# Mutating a nanobody against a FluMu N-terminal domain protein

The target is a Mu-like prophage FluMu N-terminal domain-containing protein from Bacteroidales, and the sequence used here may be one domain of it. The binding site lies mainly on glutamate-rich helices in its C-terminal half and on the loops beside them.

Target sequence: MKLVVLKPFRDKNDHQTIYKSGDLLTTNDLSRVNDLVKRGMCEITSVDDGNDEKADEKKPETISFQQKEYGLDEVKAALEEIGNPAAKNAGVKGVSKKLDELTEEQAASLSEILNKEV

The binder is a 118-residue nanobody, numbered sequentially rather than by an antibody scheme.

Starting binder: QVQLVESGGGLVQPGGSLRLSCVASGFDVYDYSMNWFRQAPGKEREFVAGVLRGSGRTYYADSVKGRFTVSRDDAKNTVYLQMNSLKPEDTGVYYCKRFDRYDPEDLWGQGTQVTVSS

Structure prediction before any mutation:
Amino acid sequence: MKLVVLKPFRDKNDHQTIYKSGDLLTTNDLSRVNDLVKRGMCEITSVDDGNDEKADEKKPETISFQQKEYGLDEVKAALEEIGNPAAKNAGVKGVSKKLDELTEEQAASLSEILNKEV
Amino acid sequence: QVQLVESGGGLVQPGGSLRLSCVASGFDVYDYSMNWFRQAPGKEREFVAGVLRGSGRTYYADSVKGRFTVSRDDAKNTVYLQMNSLKPEDTGVYYCKRFDRYDPEDLWGQGTQVTVSS
Repeated sequence: MKLVVLKPFRDKNDHQTIYKSGDLLTTNDLSRVNDLVKRGMCEITSVDDGNDEKADEKKPETISFQQKEYGLDEVKAALEEIGNPAAKNAGVKGVSKKLDELTEEQAASLSEILNKEV
Repeated sequence: QVQLVESGGGLVQPGGSLRLSCVASGFDVYDYSMNWFRQAPGKEREFVAGVLRGSGRTYYADSVKGRFTVSRDDAKNTVYLQMNSLKPEDTGVYYCKRFDRYDPEDLWGQGTQVTVSS
């Protein structure tokens, strides 16, 4: 059974696997399927194999931190993780200002989070 | 089945100490950043301190830095908050929270009351 991911979430069985919106998930675990669909995380779909290219024109916003580019939502989540969230509706400009105001310790913690890829 | 239970709150005099515990069930505290928040009467809940998933790097709000120490005991699946040099402004309900960017439901404990009064 194939599902399309609607909202980003972590795999319950593999902590290192993160599904993002638009990803495809194949599973025979009906309990898992029911849970994901019931929570609004996935939608059951039929997907033809061999047409997996995505339109790149709709690219997520990015932001620069310590001369690297990160996803805006990724940076906002990392700030929240260390207890220093940006404003709920902050865009690239507002988050960039927040990043400029970090102490060295806050910046180090943020760097550790952002460079800890799964 | 996942839950957080705080304990160790109480009434202390200014300058006193308390140690709060947050016992986790249903998941390993090593895998998630674990944060302490507090809420004083009439105020919004505010970040206090936390411990980063994996590495155990600690981070603190400016108002408690140097006075509070957060720690994690993986064997007991417990997060601690050691509070020293307590001030009346530290009064409030202290909550333990599990951070997970990819889980839309926040996991909070029920809180433990800390009262600092002469």

All structures and binding effects here are computed, not measured.

At the start, binder S33, N35, R53 and Y59 make polar contacts with target E81, while binder L52, S55 and R57 surround target E112. Each mutant is made from, and compared with, the best design so far, called the baseline.

## F99Y

Does F99Y make a better binder than the baseline?

Prediction: No, they are on par, and the baseline stays. Binder F99, in CDR3, rests against target E80 and E81. Tyrosine keeps both contacts and adds a hydrogen bond to the backbone of target A77. However, binder K65 loses its salt bridge to target E105, and the binder's own E105 nears the like-charged target E80. These changes may cancel.

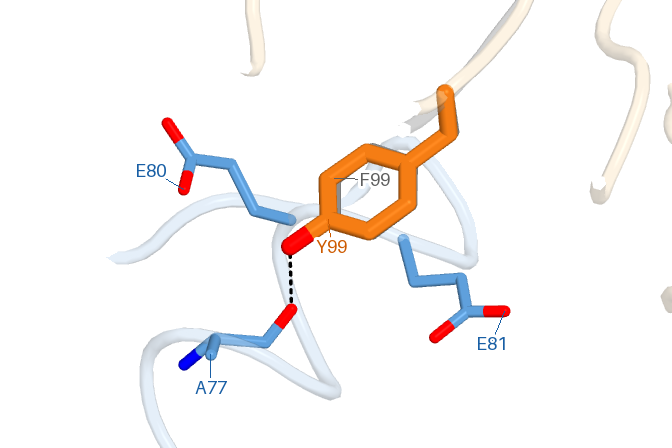
F99Y beside target A77, E80 and E81, with the old side chain gray, the new one orange and the target's residues blue. Each close-up shows one of several predicted models, with close polar atoms joined by dashes; the text counts only contacts that most of the models share.

## D31T

Does D31T raise binding?

Prediction: It does not; binding is flat, and D31 stays. Neither side chain at this CDR1 position makes lasting contact with the target. Binder R53 no longer sits near the like-charged target K116, but no benefit shows.

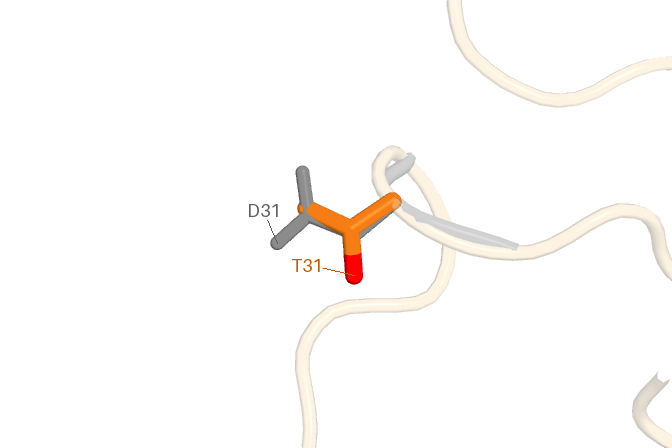
D31T, with no target residue close enough to be drawn.

## R57I

Is the binder worse after R57I?

Prediction: Yes, it binds far worse, and R57 stays. This CDR2 arginine lies against target S109 and forms a salt bridge with target E112. With isoleucine, no reliable complex emerges. A branched, nonpolar side chain probably suits this polar surface poorly.

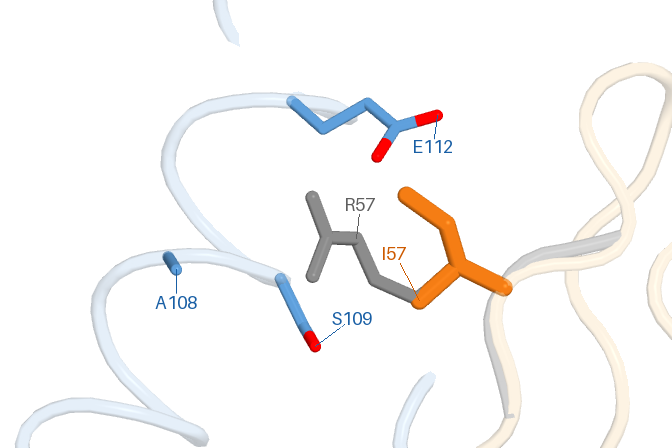
R57I near target A108, S109 and E112.

## S33K/Y59V/F99R

Does S33K/Y59V/F99R hold the target more firmly than the baseline does?

Prediction: No, much less firmly, and it is discarded. In the baseline, binder S33 and Y59 hydrogen-bond to target E81, and binder F99 lies against it. The mutant has no dependable binding mode. Adding positive charge near glutamates may not repay the loss of two rings and a small hydrogen-bonding group, though no single mutation can be blamed.

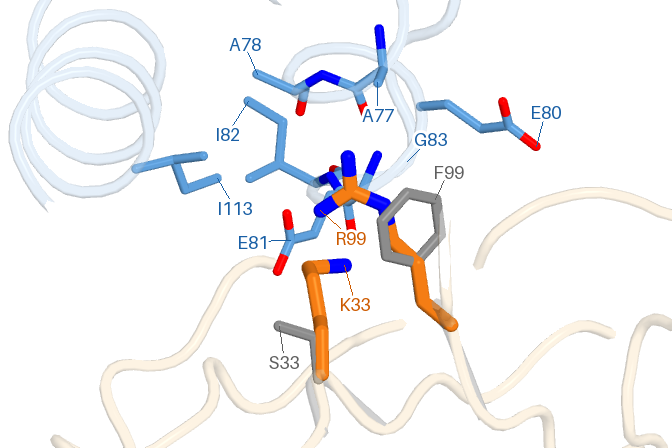
F99R and S33K among target residues including A77, E80, E81 and I82.

## D103S

What does D103S do to affinity?

Prediction: It leaves affinity about the same, so D103 stays. The CDR3 aspartate has no persistent partner, and serine only grazes target R10, so there seems little to gain or lose.

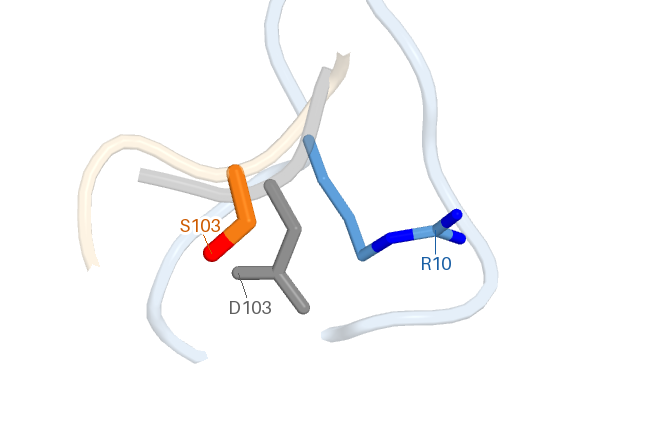
D103S near target R10.

## G54R/F99Y/P104R

Which binds more strongly, G54R/F99Y/P104R or the baseline?

Prediction: The mutant appears stronger and becomes the baseline. Binder Y99 again bonds to the backbone of target A77. The arginines do little directly: binder R54 brushes target V118, where glycine brushed K116, and binder R104 has no regular partner, where proline grazed target R39 and M41.

The nanobody also shifts. Binder L52 gains target S109 and V118, and binder R53 settles against V118, away from target K116, while binder Y59 loses its bond to the target E81 backbone. The new seating may explain the gain. F99Y alone is neutral, so the arginines probably contribute, but their shares are unknown.

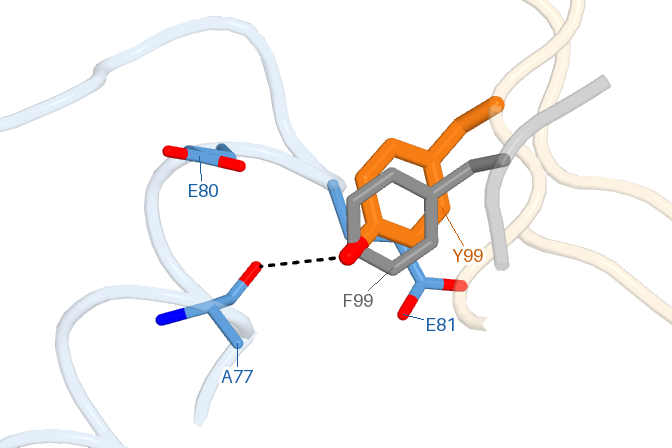
F99Y beside target A77, E80 and E81.

## R57Q

Is the R57Q mutant a better binder than the baseline?

Prediction: No, they are on par, and R57 stays. Binder R57 now lies along target A108, S109 and E112, with a salt bridge to the last. Glutamine keeps only the S109 contact, so the salt bridge appears dispensable here. Together with R57I, tested on the earlier baseline, this suggests that a flexible, polar side chain matters more than charge.

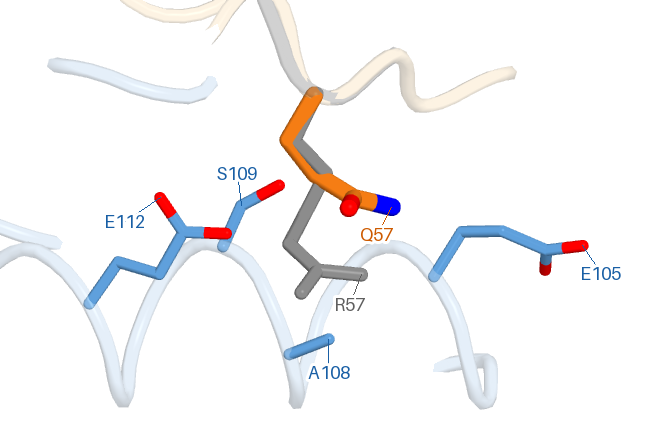
R57Q near target E105, A108, S109 and E112.

## L52H

Does L52H raise binding?

Prediction: It does not; it lowers binding sharply, and L52 stays. This CDR2 leucine nestles among target S109, E112, I113 and V118. With histidine, the binder finds no convincing placement. A flat, polar ring is probably a poor partner for the isoleucine and valine.

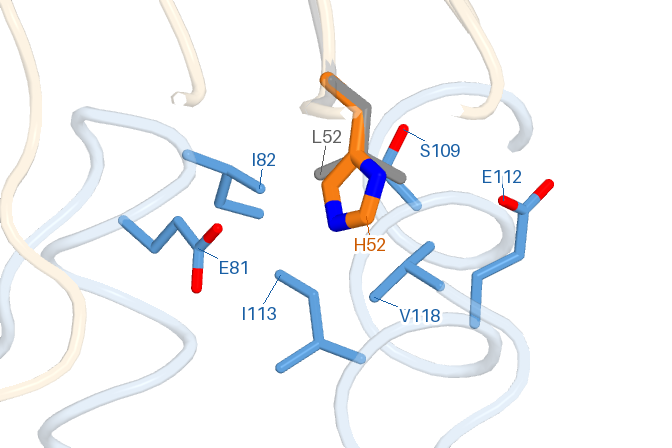
L52H among target residues including S109, E112, I113 and V118.

## L52F

Is the binder worse after L52F?

Prediction: Yes, far worse, and it is dropped. Phenylalanine is hydrophobic like leucine, yet the modelled complex again becomes unreliable. The space beside target I113 and V118 seems to select for size and shape as well.

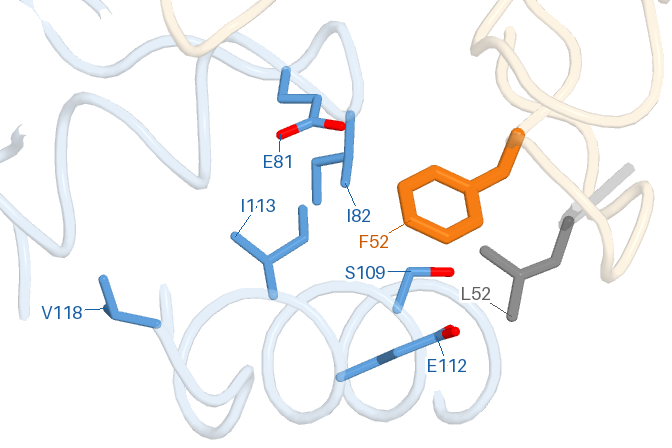
L52F among target residues including S109, E112, I113 and V118.

## Y59K

Does Y59K leave the target bound more firmly?

Prediction: No, much less firmly, and Y59 stays. This CDR2 tyrosine covers target I82, Q106 and S109, and lysine yields no trustworthy complex. Although glutamates lie nearby, a slender charged chain probably cannot replace the ring's broad packing surface.

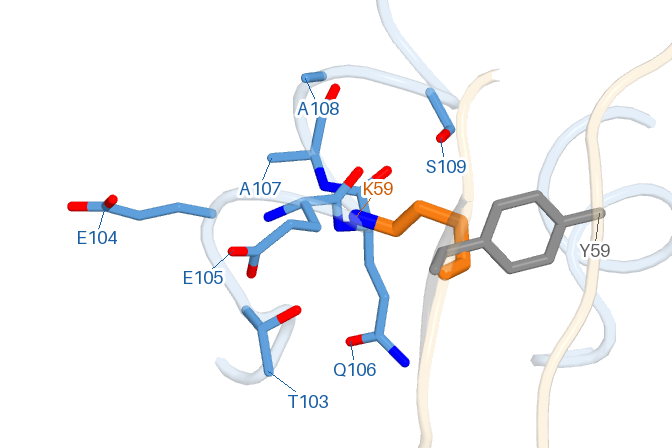
Y59K near target residues including E105, Q106 and S109.

## T58V

What does T58V do to affinity?

Prediction: It leaves affinity essentially unchanged, and T58 stays. Threonine and valine have similar shapes, and both only skim target E105 and S109. The hydroxyl at this CDR2 position appears unimportant.

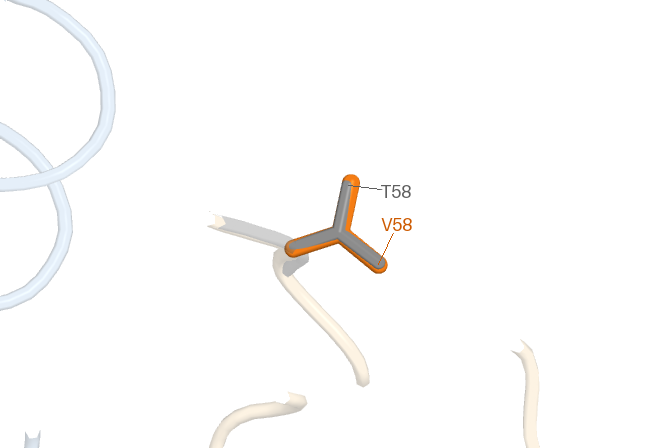
T58V, with no target residue close enough to be drawn.

## T58V/Y59Q/Y99F

Which binds more strongly, T58V/Y59Q/Y99F or the baseline?

Prediction: The baseline binds more strongly and is kept. Binder V58 stays peripheral. Binder Q59 keeps target I82 and hydrogen-bonds to S109, but loses Q106. Binder F99 touches target A77 without the backbone hydrogen bond. The nanobody shifts: its R53 and R101 gain contacts with target I113, but its N35 loses a bond to the target E81 backbone and its L52 loses target E112 and V118.

Y59Q is the likeliest cause, since the other two exchanges are neutral when tried singly (position 99 in the opposite direction), but this mutant does not isolate it.

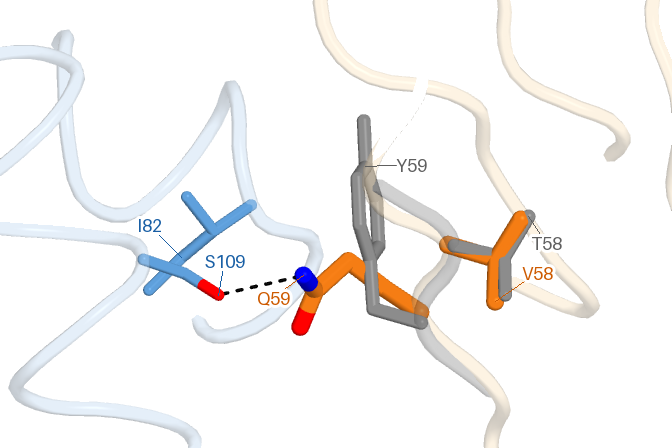
Y59Q and T58V with target I82 and S109.

## S33P/L52N/Y59F

Does S33P/L52N/Y59F make a better binder than the baseline?

Prediction: No, a much poorer one, and it is discarded. Proline removes the binder hydroxyl that bonds to target E81, asparagine puts a polar group where leucine meets target I113, and phenylalanine removes the hydroxyl from binder Y59. No credible complex results, and any of the three could contribute.

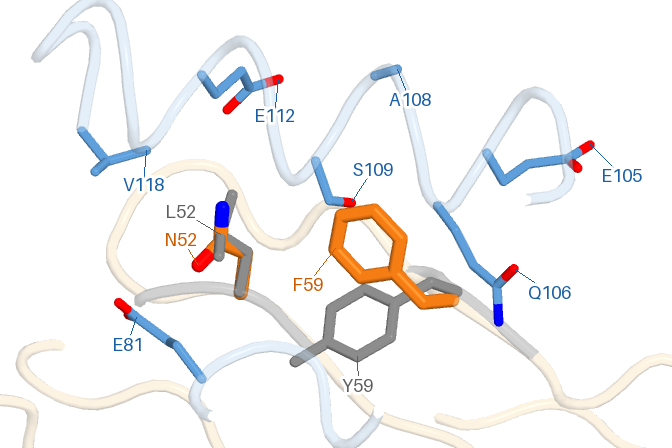
L52N and Y59F near target residues including E81, Q106, S109, E112 and V118.

## L52A

Does L52A raise binding?

Prediction: It does not; binding falls steeply, and L52 stays. The mutant has no well-defined placement on the target. Alanine is probably too short to fill the space leucine occupies against target I113 and V118. With both smaller and larger replacements faring badly, a close fit seems necessary.

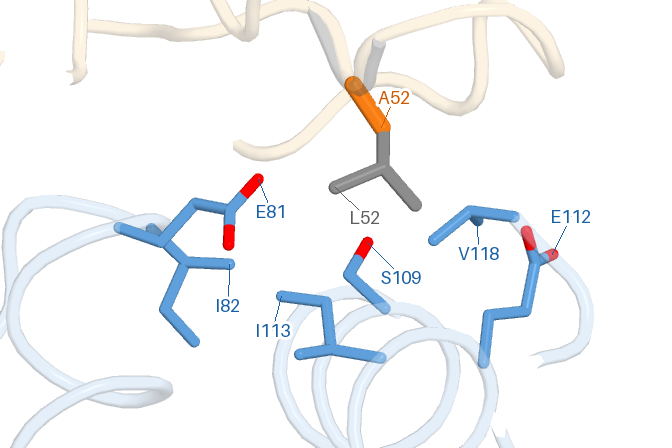
L52A among target residues including S109, E112, I113 and V118.

## Y99S

Is the binder worse after Y99S?

Prediction: Yes, it binds far worse, and Y99 stays. Serine still touches target E81 but loses the packing on E80 and the bond to the A77 backbone. Binder R101 gains a salt bridge to target E74, while binder R53 leaves target V118. Since phenylalanine and tyrosine are on par in the starting design, the ring is probably what matters most here.

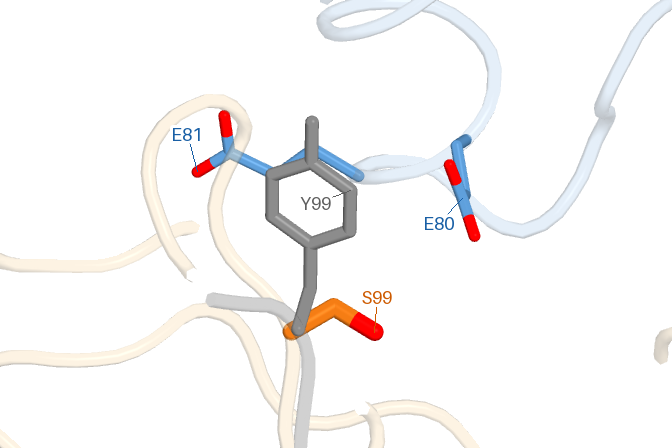
Y99S beside target E80 and E81.

## S55H

Does S55H leave the target bound more firmly?

Prediction: Yes, more firmly, and the mutant becomes the baseline. The CDR2 serine hydrogen-bonds to target E112. Histidine gives up that bond and lies against V118, the target's last residue, while binder R57 gains a salt bridge to target E105. Covering the valine with a ring may be worth more than the serine's bond.

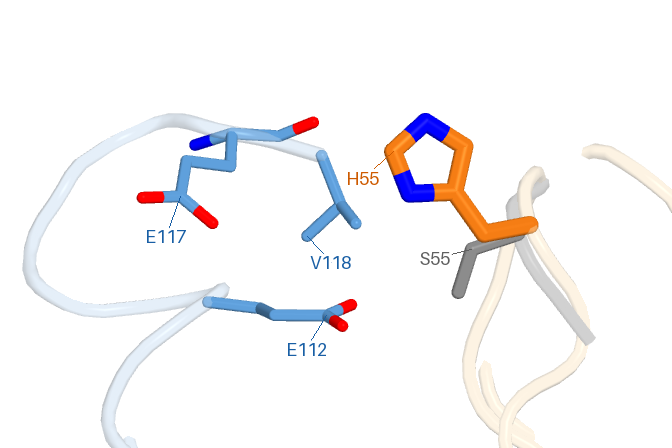
S55H near target E112, E117 and V118.

## S33A/H55T/Y59L

What does S33A/H55T/Y59L do to affinity?

Prediction: It reduces affinity greatly, and the baseline stays. Alanine cannot make serine's hydrogen bond to target E81. Threonine replaces the ring against target V118, and leucine replaces the ring spanning target I82, E105, Q106 and S109. The resulting complex is too uncertain to interpret, and the three effects cannot be separated.

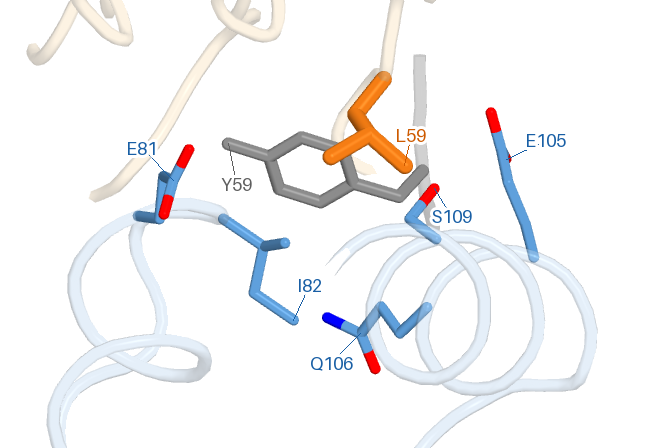
Y59L near target E81, I82, E105, Q106 and S109.

## Y102L

Which binds more strongly, Y102L or the baseline?

Prediction: The mutant appears stronger and becomes the baseline. By now binder Y102 only grazes target R10, and leucine has no consistent contact, so direct contacts do not explain the gain. Elsewhere, binder Y99 gains a hydrogen bond to target E80, and binder R104 forms a salt bridge with target D73 and rests on A77, although binder R57 loses its bridge to target E105. Leucine may let CDR3 settle more closely against the helix.

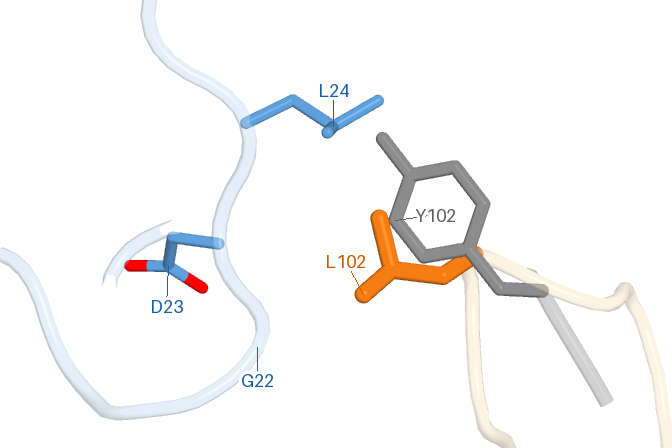
Y102L with target G22, D23 and L24.

## The final design

The best design carries G54R/S55H/F99Y/Y102L/P104R. It is predicted to bind far better than the starting binder, and its interface is modelled with confidence.

Final binder: QVQLVESGGGLVQPGGSLRLSCVASGFDVYDYSMNWFRQAPGKEREFVAGVLRRHGRTYYADSVKGRFTVSRDDAKNTVYLQMNSLKPEDTGVYYCKRYDRLDREDLWGQGTQVTVSS

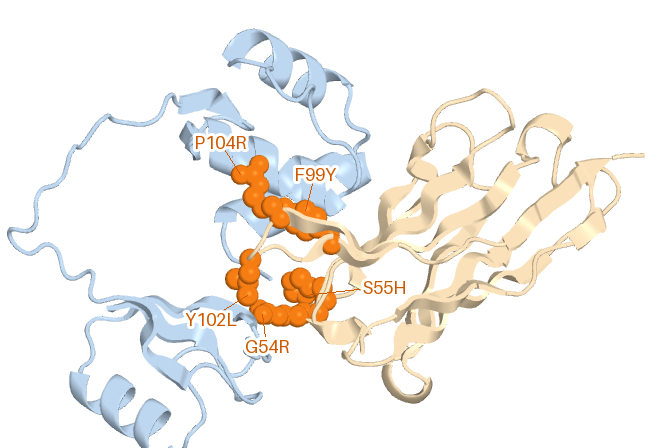
The whole final complex, with the target pale blue, the binder pale orange and the side chains that differ from the start as orange spheres.

## What this target wants

The predictions favor closely fitting side chains at three binder positions. Position 52 suits leucine, against target S109, E112 and I113. Position 59 suits tyrosine, across target I82, E105, Q106 and S109. Position 99 suits an aromatic ring on target E80 and E81, with tyrosine adding hydrogen bonds.

Around these, they favor histidine at binder position 55 against target V118, arginine or glutamine at 57, and leucine over tyrosine at 102. Binder S33, N35 and R53 supply polar contacts to target E81, and binder R104 pairs with target D73 and E80, though none of these four is tested alone. The single changes tried at binder positions 31, 58 and 103 make little difference.

The predictions argue against resizing binder L52 or making it polar, giving up the ring at 59 or 99, and placing isoleucine at 57. Although the site is acidic, they give no support for trading a well-packed ring for a positive charge.